Q: The target is a galectin from Rhabditomorpha nematodes, with this sequence: MREGAIKQHYKVNDEFDLRIRCFDDQFHIYVEHRLVAKFAHYVPMNNISHVYVNGDVMLYGVSWEGKFYSVPYAADIPGNFYSGRRLFVSGLVPKGAKQFTIDFYANAELACRIKAVFPTKKVLRTSRLNDRWGPEERLGVDQEFPFKRKQTFDLLIYCSENKFEMLVNDCPFASFDHRIPANQINKLSIEGDISLLGVHLK

The starting binder is this nanobody: EVQLVESGGGLVQAGGSLRLFCAASGFTVSDYLIAWLRQAPGKRREWVALIVSDGEIQYADSVKDRFTISRDNAKNTVSLQMNSLKPEDTAIYFCARTDSKTGLLWGQGTQVTVSS

Predicted complex (target, then binder):
């Protein structure tokens, strides 16, 4: 097996996110959400059973993503999205992205839509209940838009009793007050300009 | 009127300890996610520790096991105990709350300086 080195600027005690996506023909390697390398497979993927991390690093976490997700994506939320549950969404924003949405439904009611709009750098949050759009919540003028084209992201949506709490790349960025009881939310939909890397409900 | 006021910053020697306080008014701290963020000179603001309304706590890896966030509902405050301080912990520390309308609300910050 041959090693190719990619130059990066990290210092002792720097933290970083390393993500390896496995495709049929190669690995794609992301560091800090940016694609930094691609490597062709030297062995069949079915023969790969272990990850080994060695060297002068502190390992804070490891997770496996083993599923390719189609977009539009739709799934039931088994047991509904009651208080204490959380949704993890990992995605890649493609070049030229215009927008994507993450929608939570209680049957036909749109309990919460989170819409990222790239040309305007807005994250819009709203509902549609009884065929009426609710107030549209926006980020403040000083709030940085948390998504970037050509980068991966990790979105965490934590359901509390009174609201969703939202984090991108572990940084809190917004909440959304429940407009319908969260324990009625039973469906998730993800659409638009996003390559979906992982969806996990806990 | 919603406000967050940070206090407890100062100058401390490396290896020392410091406790920051975030006093909230206009809302109940236990109803929201409350976070501590910090900004070192010339760097982007980064999160440090957070407590969700139900009491779940998360720490950035760089401060895990050294910093402790806690919430005092009777005083409507959140605090950050910082132990084993290092020069790289030098920053302005902000207390922030998630907000449905503006994303984040935060206070004016308190300076922490760790000398070697």
């Amino acid at each position: 097996m041959r090693e190719g080195a990619i130059k990066q600027h990290y210092k002792v005690n720097d933290e970083f996110d390393l993500r390896i996506r496995c495709f049929d023909d190669q690995f794609h390697i992301y560091v800090e959400h940016r694609l930094v390398a691609k490597f062709a497979h030297y062995v069949p993927m079915n023969n790969i059973s272990h990850v080994y991390v060695n060297g002068d690093v502190m390992l804070y976490g490891v997770s496996w993503e083993g599923k390719f997700y189609s977009v539009p994506y739709a799934a039931d939320i088994p047991g509904n999205f009651y208080s204490g549950r959380r949704l993890f969404v990992s995605g890649l924003v493609p070049k030229g992205a215009k927008q994507f949405t993450i929608d939570f439904y209680a049957n036909a009611e749109l309990a919460c839509r989170i819409k990222a709009v790239f040309p305007t750098k807005k994250v819009l949050r709203t509902s549609r209940l009884n065929d009426r759009w609710g107030p549209e919540e926006r980020l403040g003028v000083d709030q940085e838009f948390p998504f970037k084209r050509k980068q991966t992201f990790d979105l965490l949506i934590y359901c509390s009793e009174n609201k969703f709490e939202m984090l991108v790349n572990d940084c809190p960025f917004a909440s959304f007050d429940h407009r319908i009881p969260a324990n009625q939310i039973n469906k998730l939909s993800i659409e638009g300009d996003i390559s979906l890397l992982g969806v996990h409900l806990k | 009127e919603v406000q967050l006021v940070e206090s407890g910053g100062g100058l401390v020697q490396a290896g020392g300890s410091l406790r920051l306080f975030c006093a909230a008014s206009g809302f109940t701290v236990s109803d929201y996610l409350i976070a501590w963020l910090r900004q070192a000179p010339g760097k982007r603001r980064e999160w440090v520790a957070l407590i969700v309304s139900d009491g779940e706590i998360q720490y950035a890896d760089s401060v895990k096991d050294r910093f402790t966030i806690s919430r005092d509902n009777a005083k409507n405050t959140v605090s950050l105990q910082m132990n084993s301080l290092k020069p790289e912990d030098t920053a302005i520390y902000f207390c922030a709350r998630t907000d449905s309308k503006t994303g984040l609300l935060w206070g004016q910050g308190t300076q922490v300086t760790v000398s070697s």

Where do they meet?

A: Mostly on the target's strands, around Y158, K163, E165 and P172 to S175, with nearby loops contributing. All three of the binder's CDR loops take part, as does its framework. Numbering runs sequentially along each chain, without an antibody scheme. The structures and binding effects here are all computed, not measured.

Q: The binder's S53, in CDR2, only grazes the target's S160. In your view, does S53→F push predicted affinity up or down?

A: Up, by a large margin, so it is kept. F53 lies against the target's Y158, C159 and S160. Its broad ring probably covers surface that serine is too small to reach.

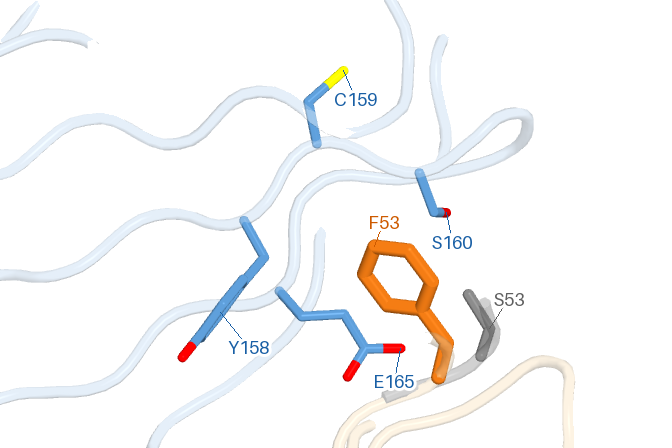
S53→F beside the target's Y158, C159, S160 and E165, with the old side chain gray, the new one orange and target residues blue. Dashes in these pictures mark polar contacts in a single prediction; the text follows the consensus of the predictions, so the two can differ.

Q: The binder's G103, in CDR3, lightly brushes several target residues, including L139, Q143, F173 and A174. What would you anticipate from G103→I?

A: A steep predicted decline, and the model cannot place this candidate reliably. Its contacts are therefore unknown, but such close surroundings may leave no room for a branched side chain.

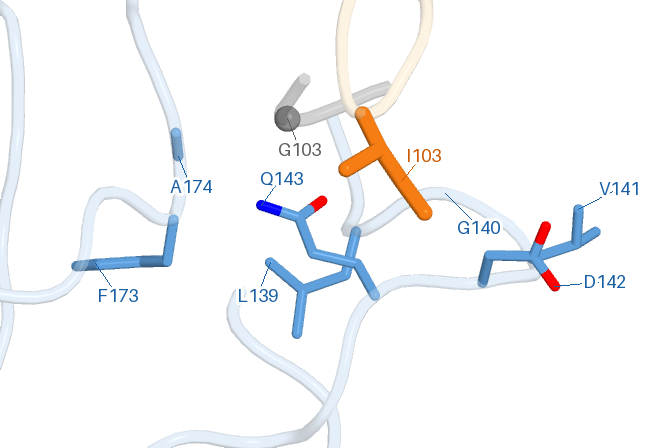
G103→I among the target's L139, Q143, F173 and A174.

Q: Also in CDR3, K101 makes only glancing contact with the target's R125, E137 and R138. Does K101→N make the binder less effective in the model?

A: Yes, less effective. Asparagine skims the same three residues, so the local contacts explain little. Lysine's positive charge may be useful near the target's E137, even without a salt bridge.

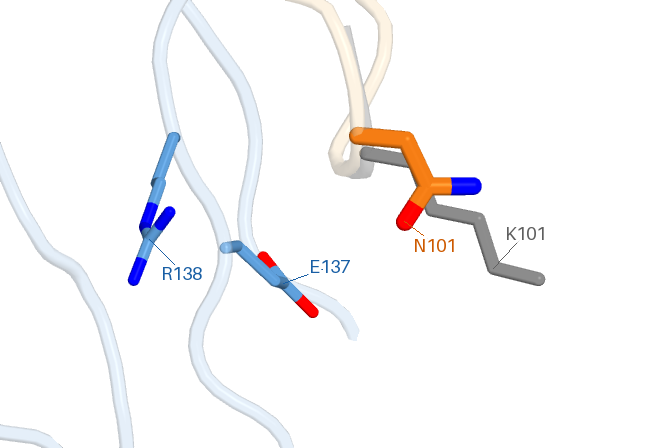
K101→N near the target's E137 and R138.

Q: The binder's F53 rests on the target's Y158, C159 and S160. Does F53→L raise or lower predicted affinity?

A: It lowers it. Leucine leaves all three and settles against the target's E165. Hydrophobicity alone seems insufficient here, and the ring's reach and flat shape probably matter.

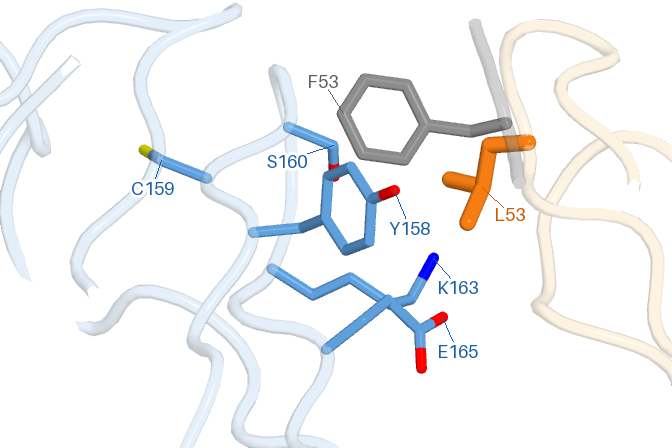
F53→L with the target's Y158, C159, S160 and E165.

Q: In CDR1, L33 nestles against the target's L167 and P172 while its backbone hydrogen-bonds to E165. What outcome would you expect from L33→Y?

A: A large decline in predicted binding. Tyrosine touches the target's Y158, E165 and L167, but gives up P172 and the backbone bond. The binder's V52 also loses its contact with Y158, suggesting that the larger ring crowds its neighbors.

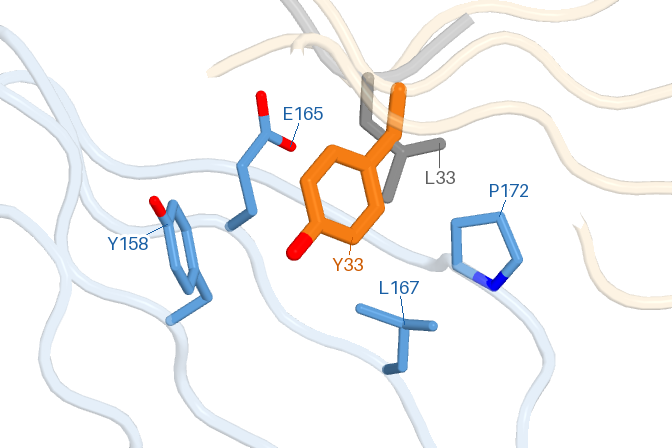
L33→Y amid the target's Y158, E165, L167 and P172.

Q: The binder's D99, in CDR3, hydrogen-bonds backbone to backbone with the target's S175. Is D99→E predicted to weaken binding?

A: Yes. E99 loses its bonding to S175 and is left only loosely near the target's R125, A174 and S175. The charge is the same, so the extra length may be disturbing the loop's shape.

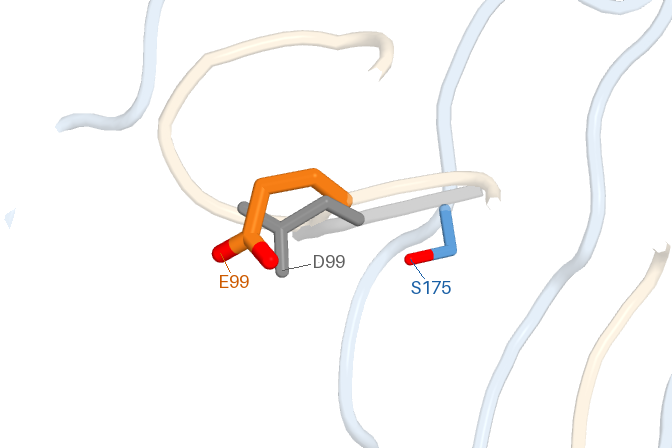
D99→E next to the target's S175.

Q: V52, in CDR2, leans on the target's Y158. Which way do you think V52→F moves predicted affinity?

A: Up, and it joins F53 in the best design so far. F52 keeps Y158 and also reaches the target's L167. Covering more of this hydrophobic patch apparently outweighs some polar losses, including the salt bridge from the binder's D54 to the target's R86.

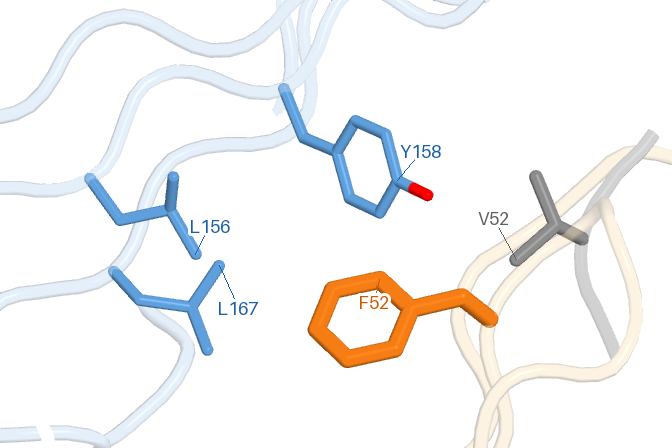
V52→F by the target's L156, Y158 and L167.

Q: With F52 now against the target's Y158 and L167, what would you anticipate from F52→A?

A: A predicted decline. Alanine retains Y158 but falls short of L167, even though the D54 salt bridge returns. Together with the valine result, this suggests that the position rewards enough bulk to span both residues.

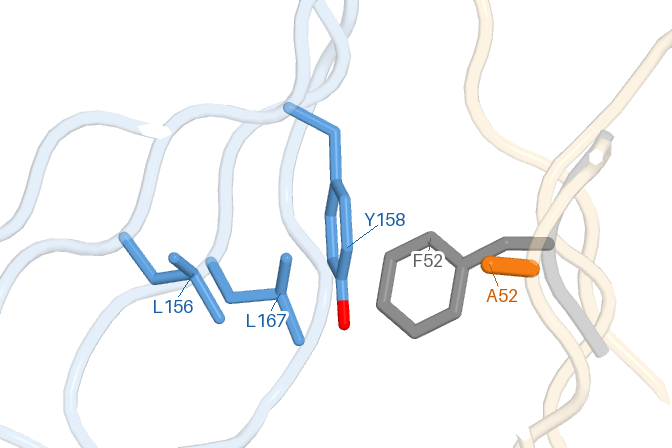
F52→A facing the target's L156, Y158 and L167.

Q: F53 still covers the target's Y158, C159 and S160. Does F53→Y render the binder less effective in the prediction?

A: Yes, much less. Tyrosine keeps Y158 and S160 but loses C159, and hydrogen bonds from the binder's L33, E56 and D99 disappear. The added hydroxyl may not fit, shifting the binder enough to affect all three loops.

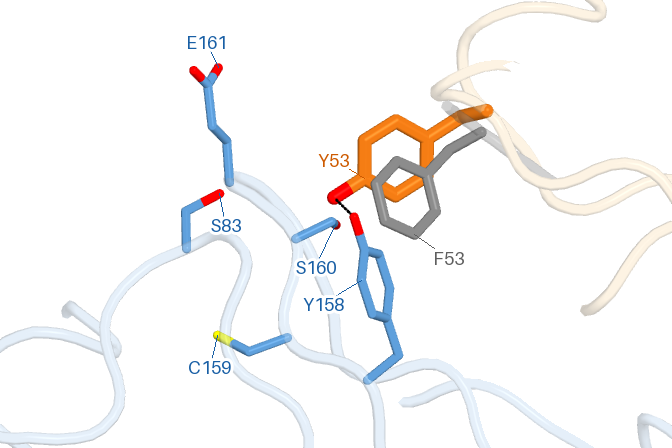
F53→Y alongside the target's S83, Y158, C159 and S160.

Q: In CDR3, L104 sits against the target's Q143, P172 and F173, with a backbone hydrogen bond to Q143. Does L104→S send predicted affinity up or down?

A: Sharply down. Serine loses all of these, instead touching the target's V141 and hydrogen-bonding to its backbone. That bond seems a poor exchange for leucine's fit against the proline and phenylalanine rings.

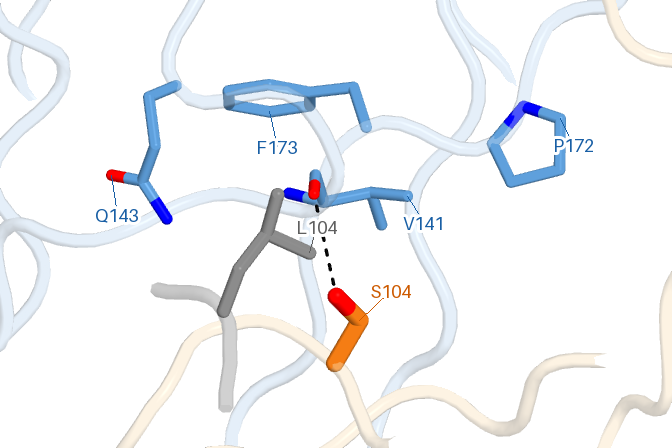
L104→S with the target's V141, Q143, P172 and F173.

Q: The binder's L33 now touches the target's E165, L167 and P172, and keeps its backbone bond to E165. What would you expect of L33→K?

A: A large predicted decline, with no trustworthy pose to inspect. Lysine could in principle pair with E165, but it probably brings a charge into a spot suited to a compact, nonpolar side chain.

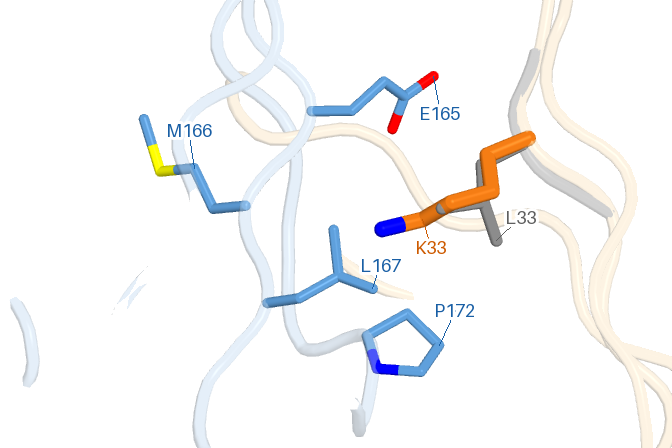
L33→K, overlaid on the earlier design's pose, with the target's E165, L167 and P172.

Q: T98, in CDR3, hydrogen-bonds to the target's E165 and presses against both E165 and A174. Does T98→S impair modelled binding?

A: Yes, greatly. Serine preserves the hydrogen bond but neither close contact, and the binder's L104 comes away from the target's Q143 and F173. Threonine's methyl group likely fills a small gap and steadies the loop.

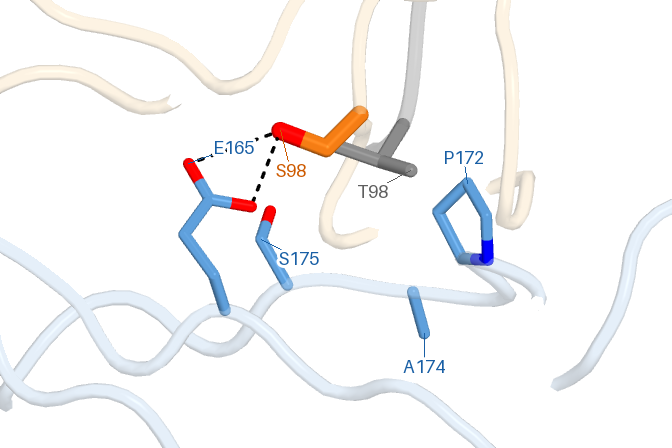
T98→S near the target's E165, P172, A174 and S175.

Q: Given L104's contacts with the target's Q143, P172 and F173, would you say L104→I moves predicted affinity up or down?

A: Down. Isoleucine keeps the same partners and the backbone bond to Q143, so the contacts do not account for the drop. Branching closer to the backbone may simply fit less comfortably.

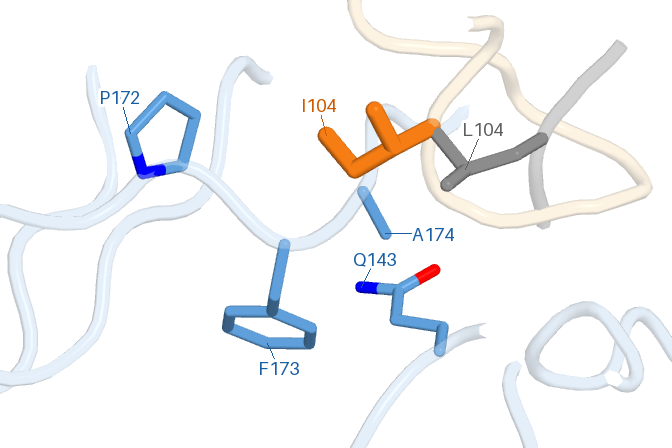
L104→I against the target's Q143, P172, F173 and A174.

Q: The binder's S100, in CDR3, touches the target's F176 and hydrogen-bonds through its backbone to R125 and S175. What do you anticipate from S100→Y?

A: A large decline in predicted binding. Tyrosine keeps those bonds but trades F176 for the target's E137, and the binder's neighboring D99 loses its backbone pairing with S175. The ring probably pushes this stretch out of alignment.

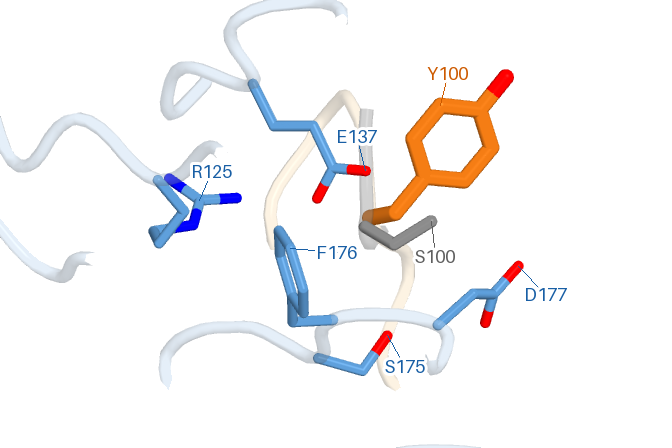
S100→Y among the target's R125, E137, S175 and F176.

Q: Starting from that same serine, with the same contacts, is S100→W predicted to make the binder less effective?

A: Yes, far less. Tryptophan also keeps its backbone bonds, swaps F176 for E137 and costs the pairing of D99 with S175. Two large rings behaving alike suggest that space here is limited.

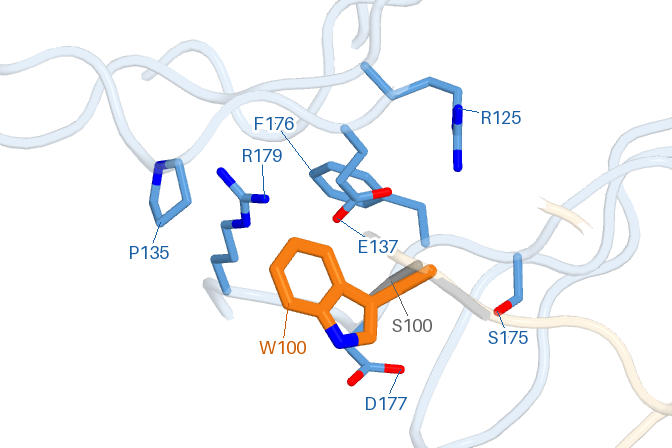
S100→W among the target's R125, E137, S175 and F176.

Q: L50, in CDR2, rests on the target's P172. Does L50→T push predicted affinity up or down?

A: Up, so it is kept. Threonine only skims the target's D170 and P172, but the binder's F52 now reaches L156 as well. The smaller side chain may let that ring settle further onto the hydrophobic patch.

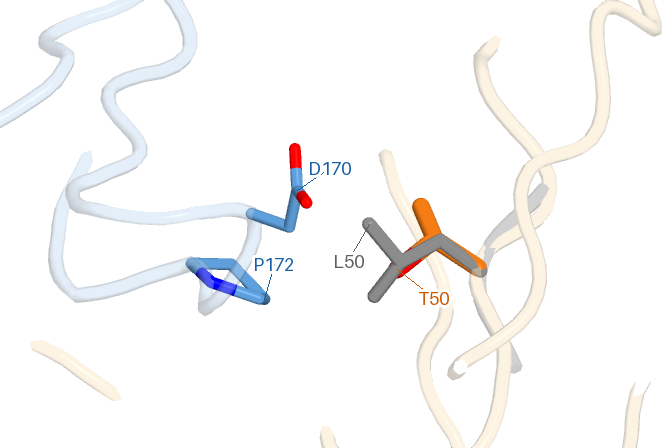
L50→T, with the old binder overlaid on the new pose, near the target's D170 and P172.

Q: Which design comes out best overall?

A: The one carrying L50→T + V52→F + S53→F, all in CDR2. It is predicted to bind far better than the starting nanobody, with a confidently modelled interface. Its sequence is: EVQLVESGGGLVQAGGSLRLFCAASGFTVSDYLIAWLRQAPGKRREWVATIFFDGEIQYADSVKDRFTISRDNAKNTVSLQMNSLKPEDTAIYFCARTDSKTGLLWGQGTQVTVSS

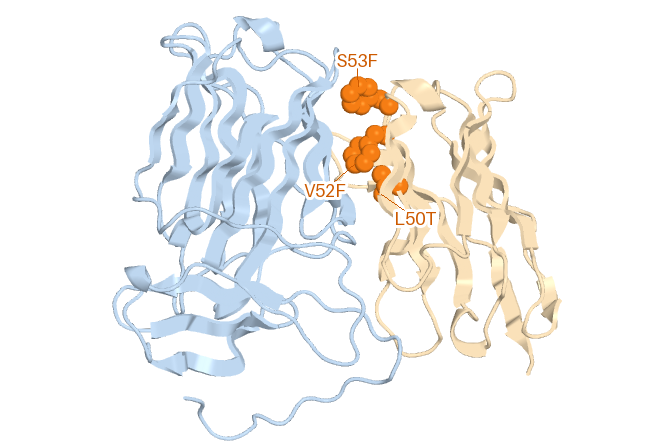
The whole final complex, with the target pale blue, the binder pale orange and the side chains that differ from the start as orange spheres.

Q: What does this target want from a binder?

A: The predictions favor phenylalanine at binder positions 52 and 53, one covering the target's L156, Y158 and L167, the other Y158, C159 and S160. Smaller residues do worse at both, as does tyrosine at 53. Beside them, the smaller threonine is preferred to leucine at 50.

They also favor leucine at binder positions 33 and 104, both against the target's P172, and threonine at 98, which combines a hydrogen bond to E165 with a snug fit. CDR3 does best with aspartate at 99 and serine at 100, whose backbones hold the target's S175, along with lysine at 101 and glycine at 103.

The changes to avoid are added bulk at 33, 100 or 103, a positive charge at 33, and a small polar residue at 104. Even conservative swaps at 98, 99 and 104 weaken predicted binding, so side-chain shape appears to matter as much as chemical class.